Scientist: How does a binder get a grip on helices crowded with lysines, arginines and carboxylates, with only scattered nonpolar side chains between them? Charged groups offer partners, but pulling them out of water has a cost. That is the problem posed by our target, a small secreted protein.

The target sequence is: MHPSIFFTALTLISATFTTAAPINRRALSLRSYNQMSISSGVGGSAEARAKAIWSQGLNLNNLAAISDADLAILKVERSNAESAETEAFNPAISAASGAEKEALQVGKIANKVLKLTGLSQVRQIAIAKKEAKGQTVSASERAALQDSLTKLAKNIETDKKNAGKTSKAVSFVGQTSVKL

The starting design, a minibinder of 93 residues, is: SREVLEVLLQGEDAEDLIEDLGDFFFTDSDDPDDGKGVTDEKKKKIDALQIKQKAFFDAAKEKVEGMNDDQKKEFAKEIRAKAVEFMDIYESL

Structure prediction before any mutation:
């Protein structure tokens, strides 16, 4: 059980530096849930797929430098993954039977890995920004991060047990704009 | 777990409380679909509770934006009490 695996994999991406790059300052564009979904295909690889989704367009070697505007985008994207569970996965599973229900359950676990990876990243960014400003990070903020990391690890373990099983996604339209 | 909830309840800021407690309830690892053999009836109760939790915390987010500091302090008490109520209901399932 190694929550640091998430950080280790992400820190290797930046080795070549883009020294002329104002690109690190470009605002992210809000992705739709359907663009971010990792639930279609085969279960068992949600950890790696979620890491790829959440690292896209970000310099994860310096979390504190991620802009407040980009953080707001990440919060909406994470919230959409959460709403996809309650508003799309749960009703679809309730209506389904047999192999379709099983595949939706596999897809729901992959989606929990997606949303918990995003939530943990958002919390890590927020903590890093406070520390960079010399602000105190409260016991409750640290507990919230640890809770999401613990739940993430449990869902990664469950996804690994789904290796080889058919995984079915849902279509979901969440928030399509960011409120600043 | 209830131990994590107790730490989160120590949060001082109403907006942080609403966000952290909402996320605590939404990120439940005890999802009936994780292979634990939970009955369809228990799953329906858990899903219904999650709907109530989401509705409450979403409404709280909207409401808190209009409050002054004194109103936020009083609202935080309501948020903490509701979170304990939700945990008690969940643990009773």
């Amino acid at each position: 059980m190694h929550p640091s695996i998430f950080f280790t994999a992400l820190t290797l991406i930046s080795a070549t530096f883009t020294t002329a790059a104002p690109i690190n300052r470009r605002a992210l564009s809000l992705r739709s849930y359907n663009q971010m979904s990792i639930s279609s295909g085969v279960g068992g690889s949600a950890e790696a797929r979620a890491k790829a989704i959440w690292s896209q367009g970000l310099n994860l070697n310096n979390l504190a430098a991620i802009s407040d505007a980009d953080l707001a985008i990440l919060k909406v994207e994470r919230s959409n993954a959460e709403s996809a569970e309650t508003e799309a996965f749960n009703p679809a599973i309730s209506a389904a039977s047999g192999a379709e229900k099983e595949a939706l359950q596999v897809g729901k676990i992959a989606n929990k890995v997606l949303k918990l990876t995003g939530l943990s990243q958002v919390r890590q960014i927020a903590i890093a920004k406070k520390e960079a400003k010399g602000q105190t990070v409260s016991a409750s903020e640290r507990a919230a991060l640890q809770d999401s990391l613990t739940k993430l690890a449990k869902n990664i373990e469950t996804d690994k047990k789904n290796a080889g099983k058919t995984s079915k996604a849902v279509s979901f339209v969440g928030q399509t704009s960011v409120k600043l | 777990s209830r131990e994590v909830l107790e730490v989160l309840l120590q949060g001082e800021d109403a907006e942080d409380l609403i966000e952290d407690l909402g996320d605590f309830f939404f990120t439940d690892s005890d999802d009936p679909d994780d292979g634990k053999g939970v009955t369809d009836e228990k799953k329906k109760k858990i899903d219904a509770l999650q709907i109530k939790q989401k509705a409450f915390f979403d409404a709280a987010k909207e409401k808190v934006e209009g409050m002054n500091d004194d109103q936020k302090k009083e609202f935080a008490k309501e948020i903490r009490a509701k979170a304990v109520e939700f945990m008690d209901i969940y643990e009773s399932l």

Colleague: Every structure and every effect on binding here comes from a computational prediction, and none is measured. Each round makes a substitution in the baseline, the best design so far, and is judged against it.

Scientist: Take Q50H, in the binder's third helix. Gln50 just grazes the target's Thr86 and Asn90.

Colleague: Predicted binding is essentially unchanged, so the baseline stays. His50 makes no lasting contact with the target, which suggests that the glutamine's light touch contributes little.

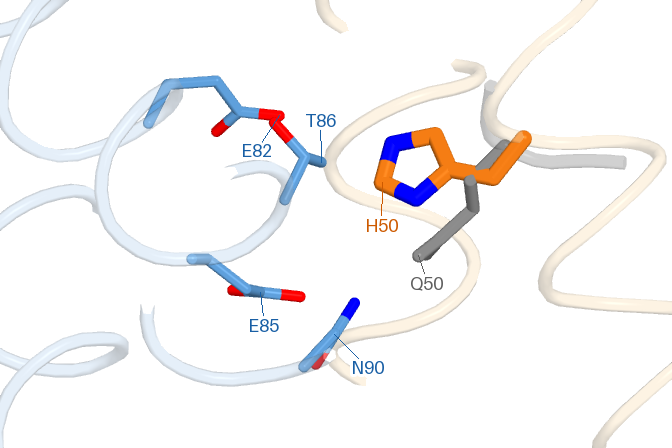
Q50H, with the old side chain in gray, the new one in orange, and target residues Glu82, Glu85, Thr86 and Asn90 in blue. Only one of the repeated predictions is pictured each time, with dashes for its possible hydrogen bonds; some don't hold up in repeat predictions, and the text doesn't count them.

Scientist: What about F26M? In the binder's second helix, Phe26 rests against the target's Glu82.

Colleague: It is predicted to strengthen binding greatly, and it enters the baseline. Met26 still lies against Glu82 and adds a backbone hydrogen bond with the target's Lys115. A slim, flexible side chain probably fits here more easily than a rigid ring, letting the backbone settle into place.

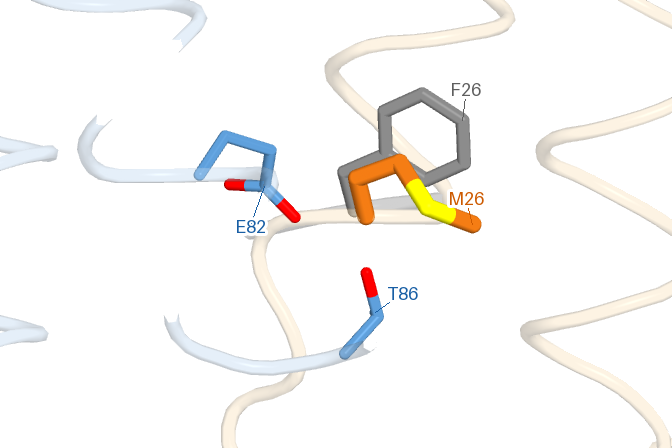
F26M, shown with target residues Glu82 and Thr86.

Scientist: And K44Y? Lys44, in the binder's third helix, has no stable partner on the target.

Colleague: The predicted effect is negative, so Lys44 stays. Tyr44 finds no stable partner either, and the contacts do not explain the loss.

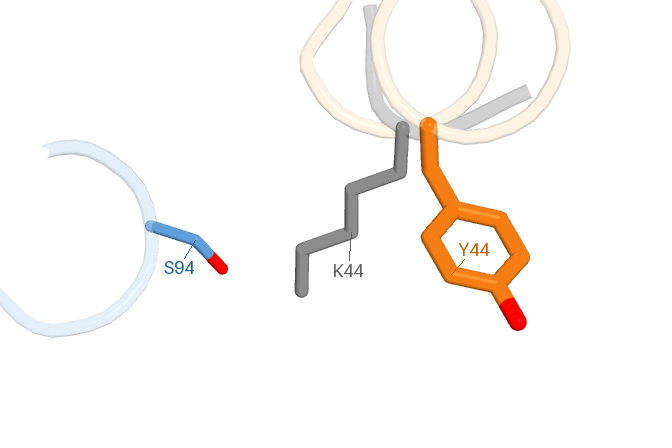
K44Y, shown with target residue Ser94.

Scientist: L8S is in the binder's first helix, where Leu8 covers the target's Ala143 and Ala144. What happens?

Colleague: The modelled interaction gets much weaker, and Leu8 is kept. Ser8 only brushes the target's Ser140, and the binder shifts position. Binder Glu19 and Asp30 gain salt bridges, but binder Asp20, Asp23 and Phe24 lose their respective contacts with target Arg123, Leu119 and Lys151. Serine is probably too small and polar to cover the alanine methyl groups, a contact that seems to hold the binder in register.

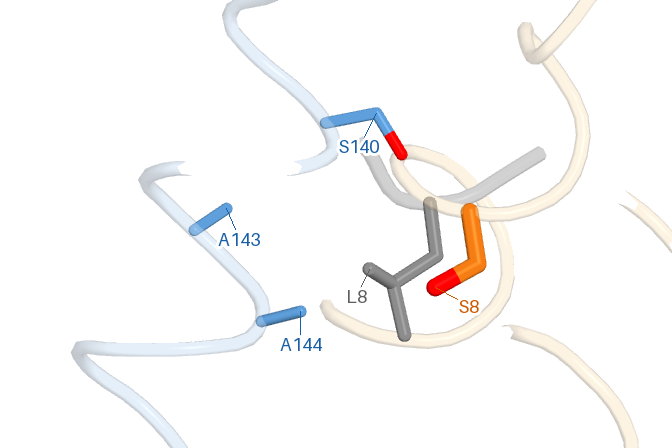
L8S, shown with target residues Ser140, Ala143 and Ala144.

Scientist: D31K reverses a charge in the binder's loop after the second helix. In this baseline, Asp31 touches the target's Ile109 and Thr158 and hydrogen bonds to the latter.

Colleague: The calculation ranks the two about equally, and Asp31 remains. Lys31 has no persistent contact with the target, so the aspartate's interactions appear dispensable.

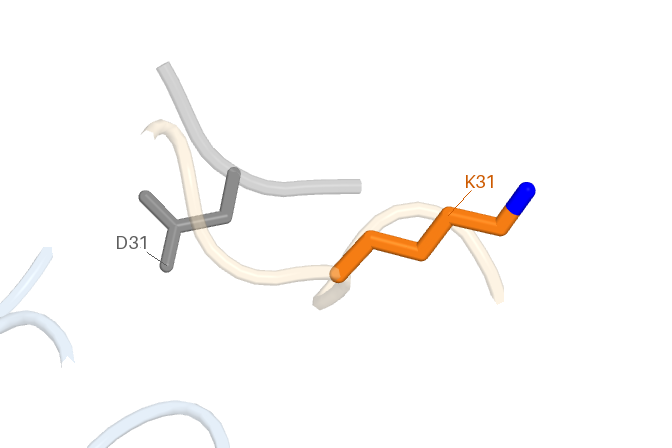
D31K, with the old binder laid onto the new pose and no target residue close enough to be drawn.

Scientist: How does D20L fare? Asp20, in the binder's second helix, forms a salt bridge with the target's Arg123.

Colleague: It is predicted to improve binding and is carried forward. Leu20 lies against the target's Ser140, Glu141 and Ala144. Ser140 also gains a backbone hydrogen bond with binder Val7 and a contact with binder Leu8. The likely reason is that Leu20 extends the nonpolar cluster around Leu8, and this packing is worth more than the salt bridge it replaces.

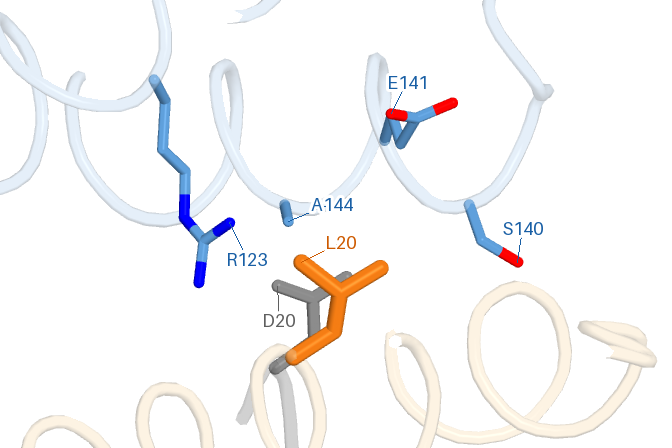
D20L, shown with target residues Arg123, Ser140, Glu141 and Ala144.

Scientist: F24R lies a turn further along that helix. Binder Phe24 leans on the target's Asp147 and makes a backbone hydrogen bond with its Lys151.

Colleague: This is predicted to impair binding, so Phe24 stays. Arg24 forms a salt bridge with the target's Glu82 but also approaches its positively charged Lys115. Despite some gains elsewhere, binder Leu20, Met26 and Thr27 lose their respective packing against target Ala144, Glu82 and Leu116. The new ion pair probably cannot pay for the repulsion and the disturbed neighbors.

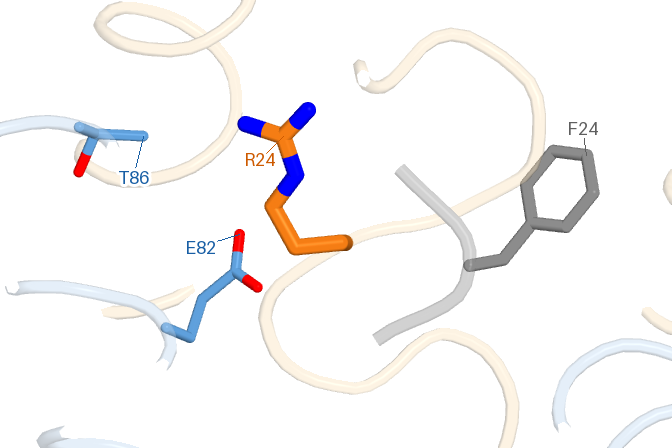
F24R, with the old binder laid onto the new pose and target residues Glu82 and Thr86 drawn.

Scientist: What of D31T, back in the binder's loop? Asp31 now only skims the target's Lys154.

Colleague: The predicted effect is neutral, and the baseline stands. Thr31 holds no steady contact. With lysine and threonine both tolerated, the charge at this position seems to matter little.

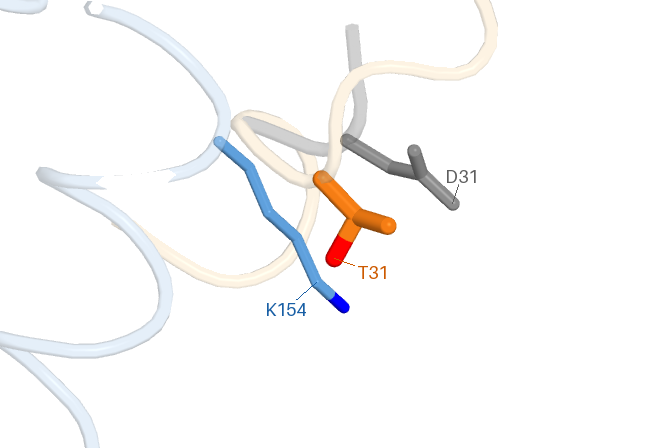
D31T, shown with target residue Lys154.

Scientist: T27S removes a methyl group from the binder's second helix. Thr27 sits against the target's Leu116 and Lys151, and hydrogen bonds to that lysine through both backbone and side chain.

Colleague: The modelled interaction is about as strong as before, so Thr27 is retained. Ser27 gives up the packing and the backbone bond but still hydrogen bonds to Lys151, while binder Asp33 gains a salt bridge with target Lys108. The hydroxyl may be the useful part, or the new bridge may offset the losses.

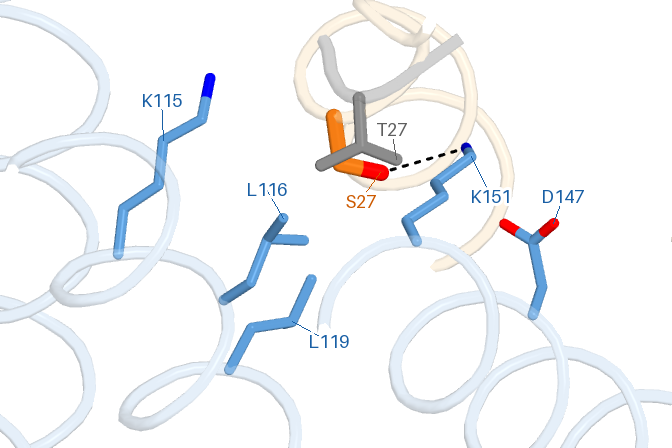
T27S, shown with target residues Lys115, Leu116, Leu119, Asp147 and Lys151.

Scientist: And F24Q? Binder Phe24 still has its contact with the target's Asp147 and its backbone bond with Lys151.

Colleague: That is disfavored by the calculation and is dropped. Gln24 hydrogen bonds to Asp147, and the binder's loop gains contacts with target lysines. However, binder Leu8 and Leu20 both come off target Ala144, and binder Thr27 comes off target Leu116. Arginine causes similar losses, so the phenyl ring may support the surrounding packing in a way these polar side chains do not.

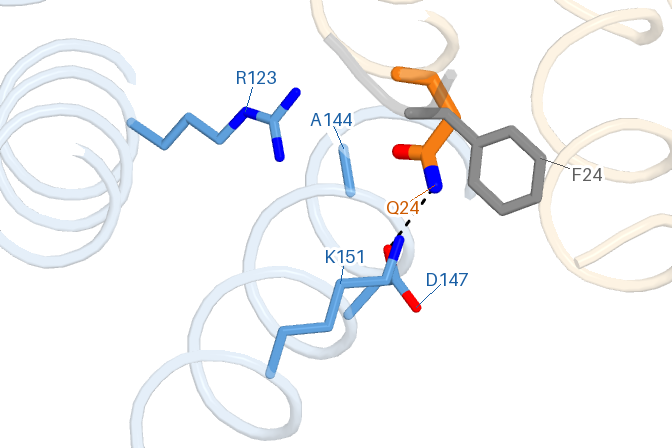
F24Q, shown with target residues Arg123, Ala144, Asp147 and Lys151.

Scientist: Consider K43S, in the binder's third helix. Lys43 makes only glancing contact with the target's Gln105.

Colleague: Predicted binding hardly moves, and the baseline is unchanged. Ser43 does not engage the target steadily, so this position looks peripheral.

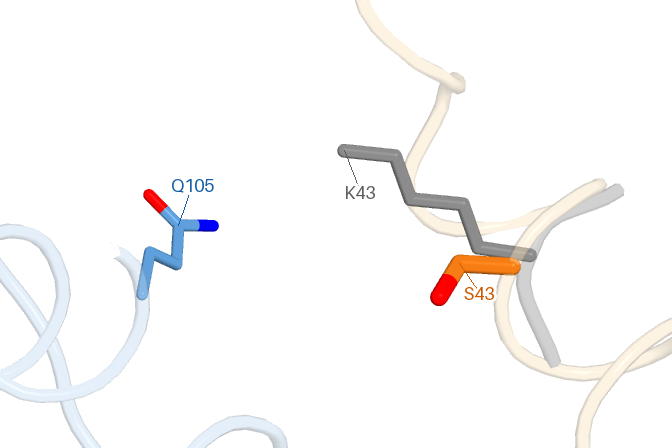
K43S, shown with target residue Gln105.

Scientist: What does M26Y do? Binder Met26 lies against the target's Glu82, with a backbone hydrogen bond to its Lys115.

Colleague: It is predicted to weaken binding, so Met26 stays. Tyr26 contacts the target's Glu82 and Thr86, hydrogen bonding to the Glu82 backbone and to Thr86, but the Lys115 bond is gone. Both aromatic residues lack that bond and rank below methionine, which suggests that a ring fits less well here even when it brings hydrogen bonds of its own.

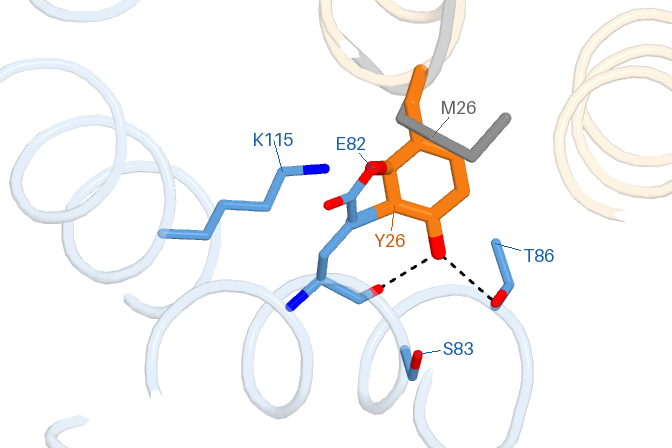
M26Y, shown with target residues Glu82, Ser83, Thr86 and Lys115.

Scientist: E65D shortens a side chain in the binder's third helix, where Glu65 forms a salt bridge with the target's Lys179.

Colleague: The calculation shows no real preference, and Glu65 remains. Asp65 keeps the charge but loses the contact, perhaps because its reach is shorter.

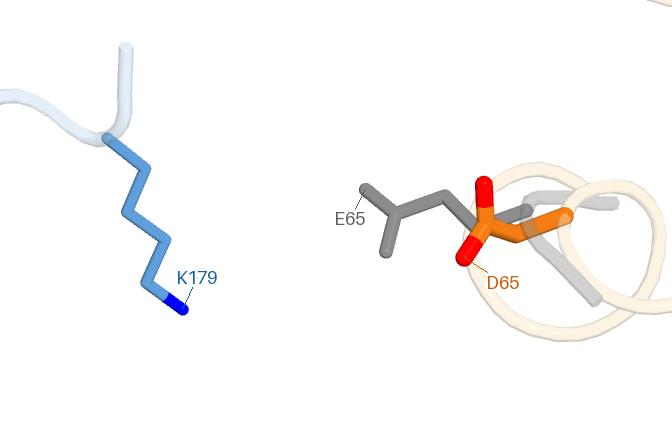
E65D, shown with target residue Lys179.

Scientist: And E65K, which puts a positive charge where binder Glu65 pairs with target Lys179?

Colleague: Predicted binding again stays level, and the baseline holds. Lys65 has no lasting target contact. Lys179 sits in a loop at the end of the target chain, where a salt bridge is probably too mobile and exposed to water to add much.

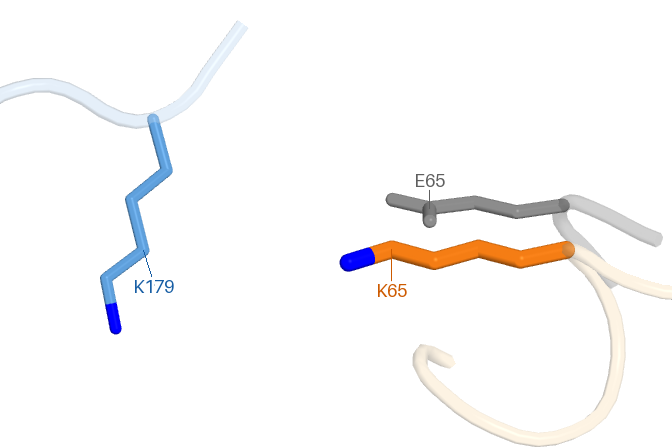
E65K, shown with target residue Lys179.

Scientist: How about D47N? Asp47, also in the binder's third helix, rests on the target's Asn90.

Colleague: The modelled interaction gets stronger, and Asn47 joins the baseline. It lies against the target's Thr86 and Asn90, hydrogen bonding to the Thr86 backbone and to Asn90. An amide can donate hydrogen bonds where a carboxylate only accepts them, which plausibly explains the gain. Distant changes may contribute too: binder Asp16 and Asp33 gain salt bridges with target Lys130 and Lys154, respectively. Meanwhile binder Val7 leaves target Ala139, and binder Phe24 loses its contacts with target Asp147 and Lys151.

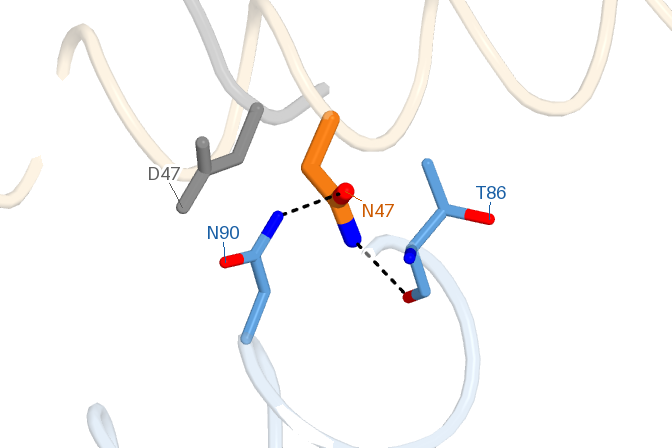
D47N, shown with target residues Thr86 and Asn90.

Scientist: What happens with D28L? Asp28, in the binder's loop just past the second helix, lightly touches the target's Lys151.

Colleague: The predicted effect is positive, and the substitution is kept. Leu28 also only grazes Lys151, so its own contacts do not account for the result. Elsewhere, binder Thr27 gains a hydrogen bond to Lys151, binder Ser29 gains a backbone hydrogen bond with target Lys112, and binder Val7 returns to target Ala139. Leucine may act indirectly, by changing how this very acidic loop sits.

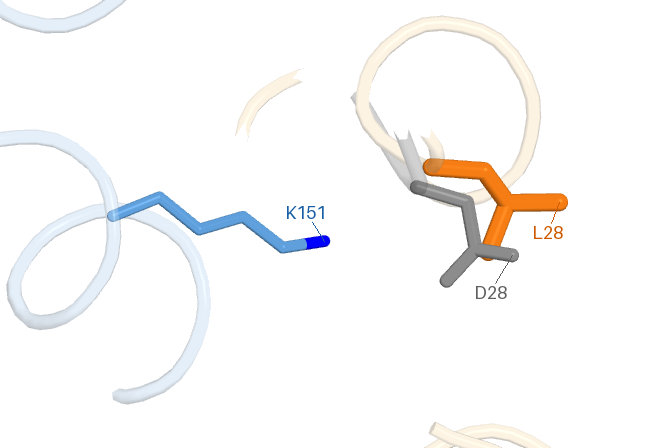
D28L, shown with target residue Lys151.

Scientist: Which design ranks highest overall?

Colleague: The one carrying D20L/F26M/D28L/D47N. The calculation favors it over the start by a large margin, and its interface is predicted with confidence.

Its sequence is: SREVLEVLLQGEDAEDLIELLGDFFMTLSDDPDDGKGVTDEKKKKINALQIKQKAFFDAAKEKVEGMNDDQKKEFAKEIRAKAVEFMDIYESL

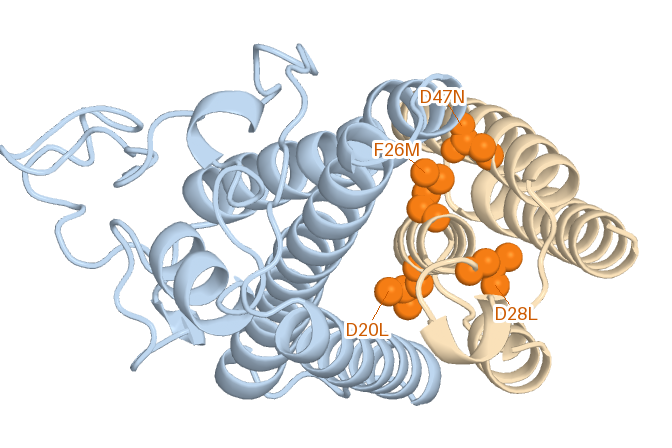
The whole final complex, with the target in pale blue, the binder in pale orange, and the side chains that differ from the start as orange spheres.

Scientist: So what does this target want from a binder?

Colleague: The predictions favor nonpolar cover for the target's stretch from Ala139 to Ala144, supplied by binder Val7, Leu8 and Leu20. They favor flexible methionine at binder position 26, against target Glu82, and a neutral amide at position 47, bonding with target Thr86 and Asn90. Phenylalanine at 24 and leucine at 28 are also preferred, although neither has a firm target contact in the final model. At 27, either threonine or serine can bond with target Lys151.

Around these positions, binder carboxylates meet the target's positive charges: Asp23 pairs with Arg78 and Arg123, and Asp30 with Lys112 and Lys115. No round tests those pairs directly, and binder positions 31 and 65 tolerate charge reversal, so a modelled salt bridge need not be an important one.

The predictions argue against serine at binder position 8, aromatic rings at 26, arginine or glutamine at 24 and, for unclear reasons, tyrosine at 44. Even on this highly charged surface, they favor preserving the packing around the target's Ala144 over adding polar contacts that disturb it.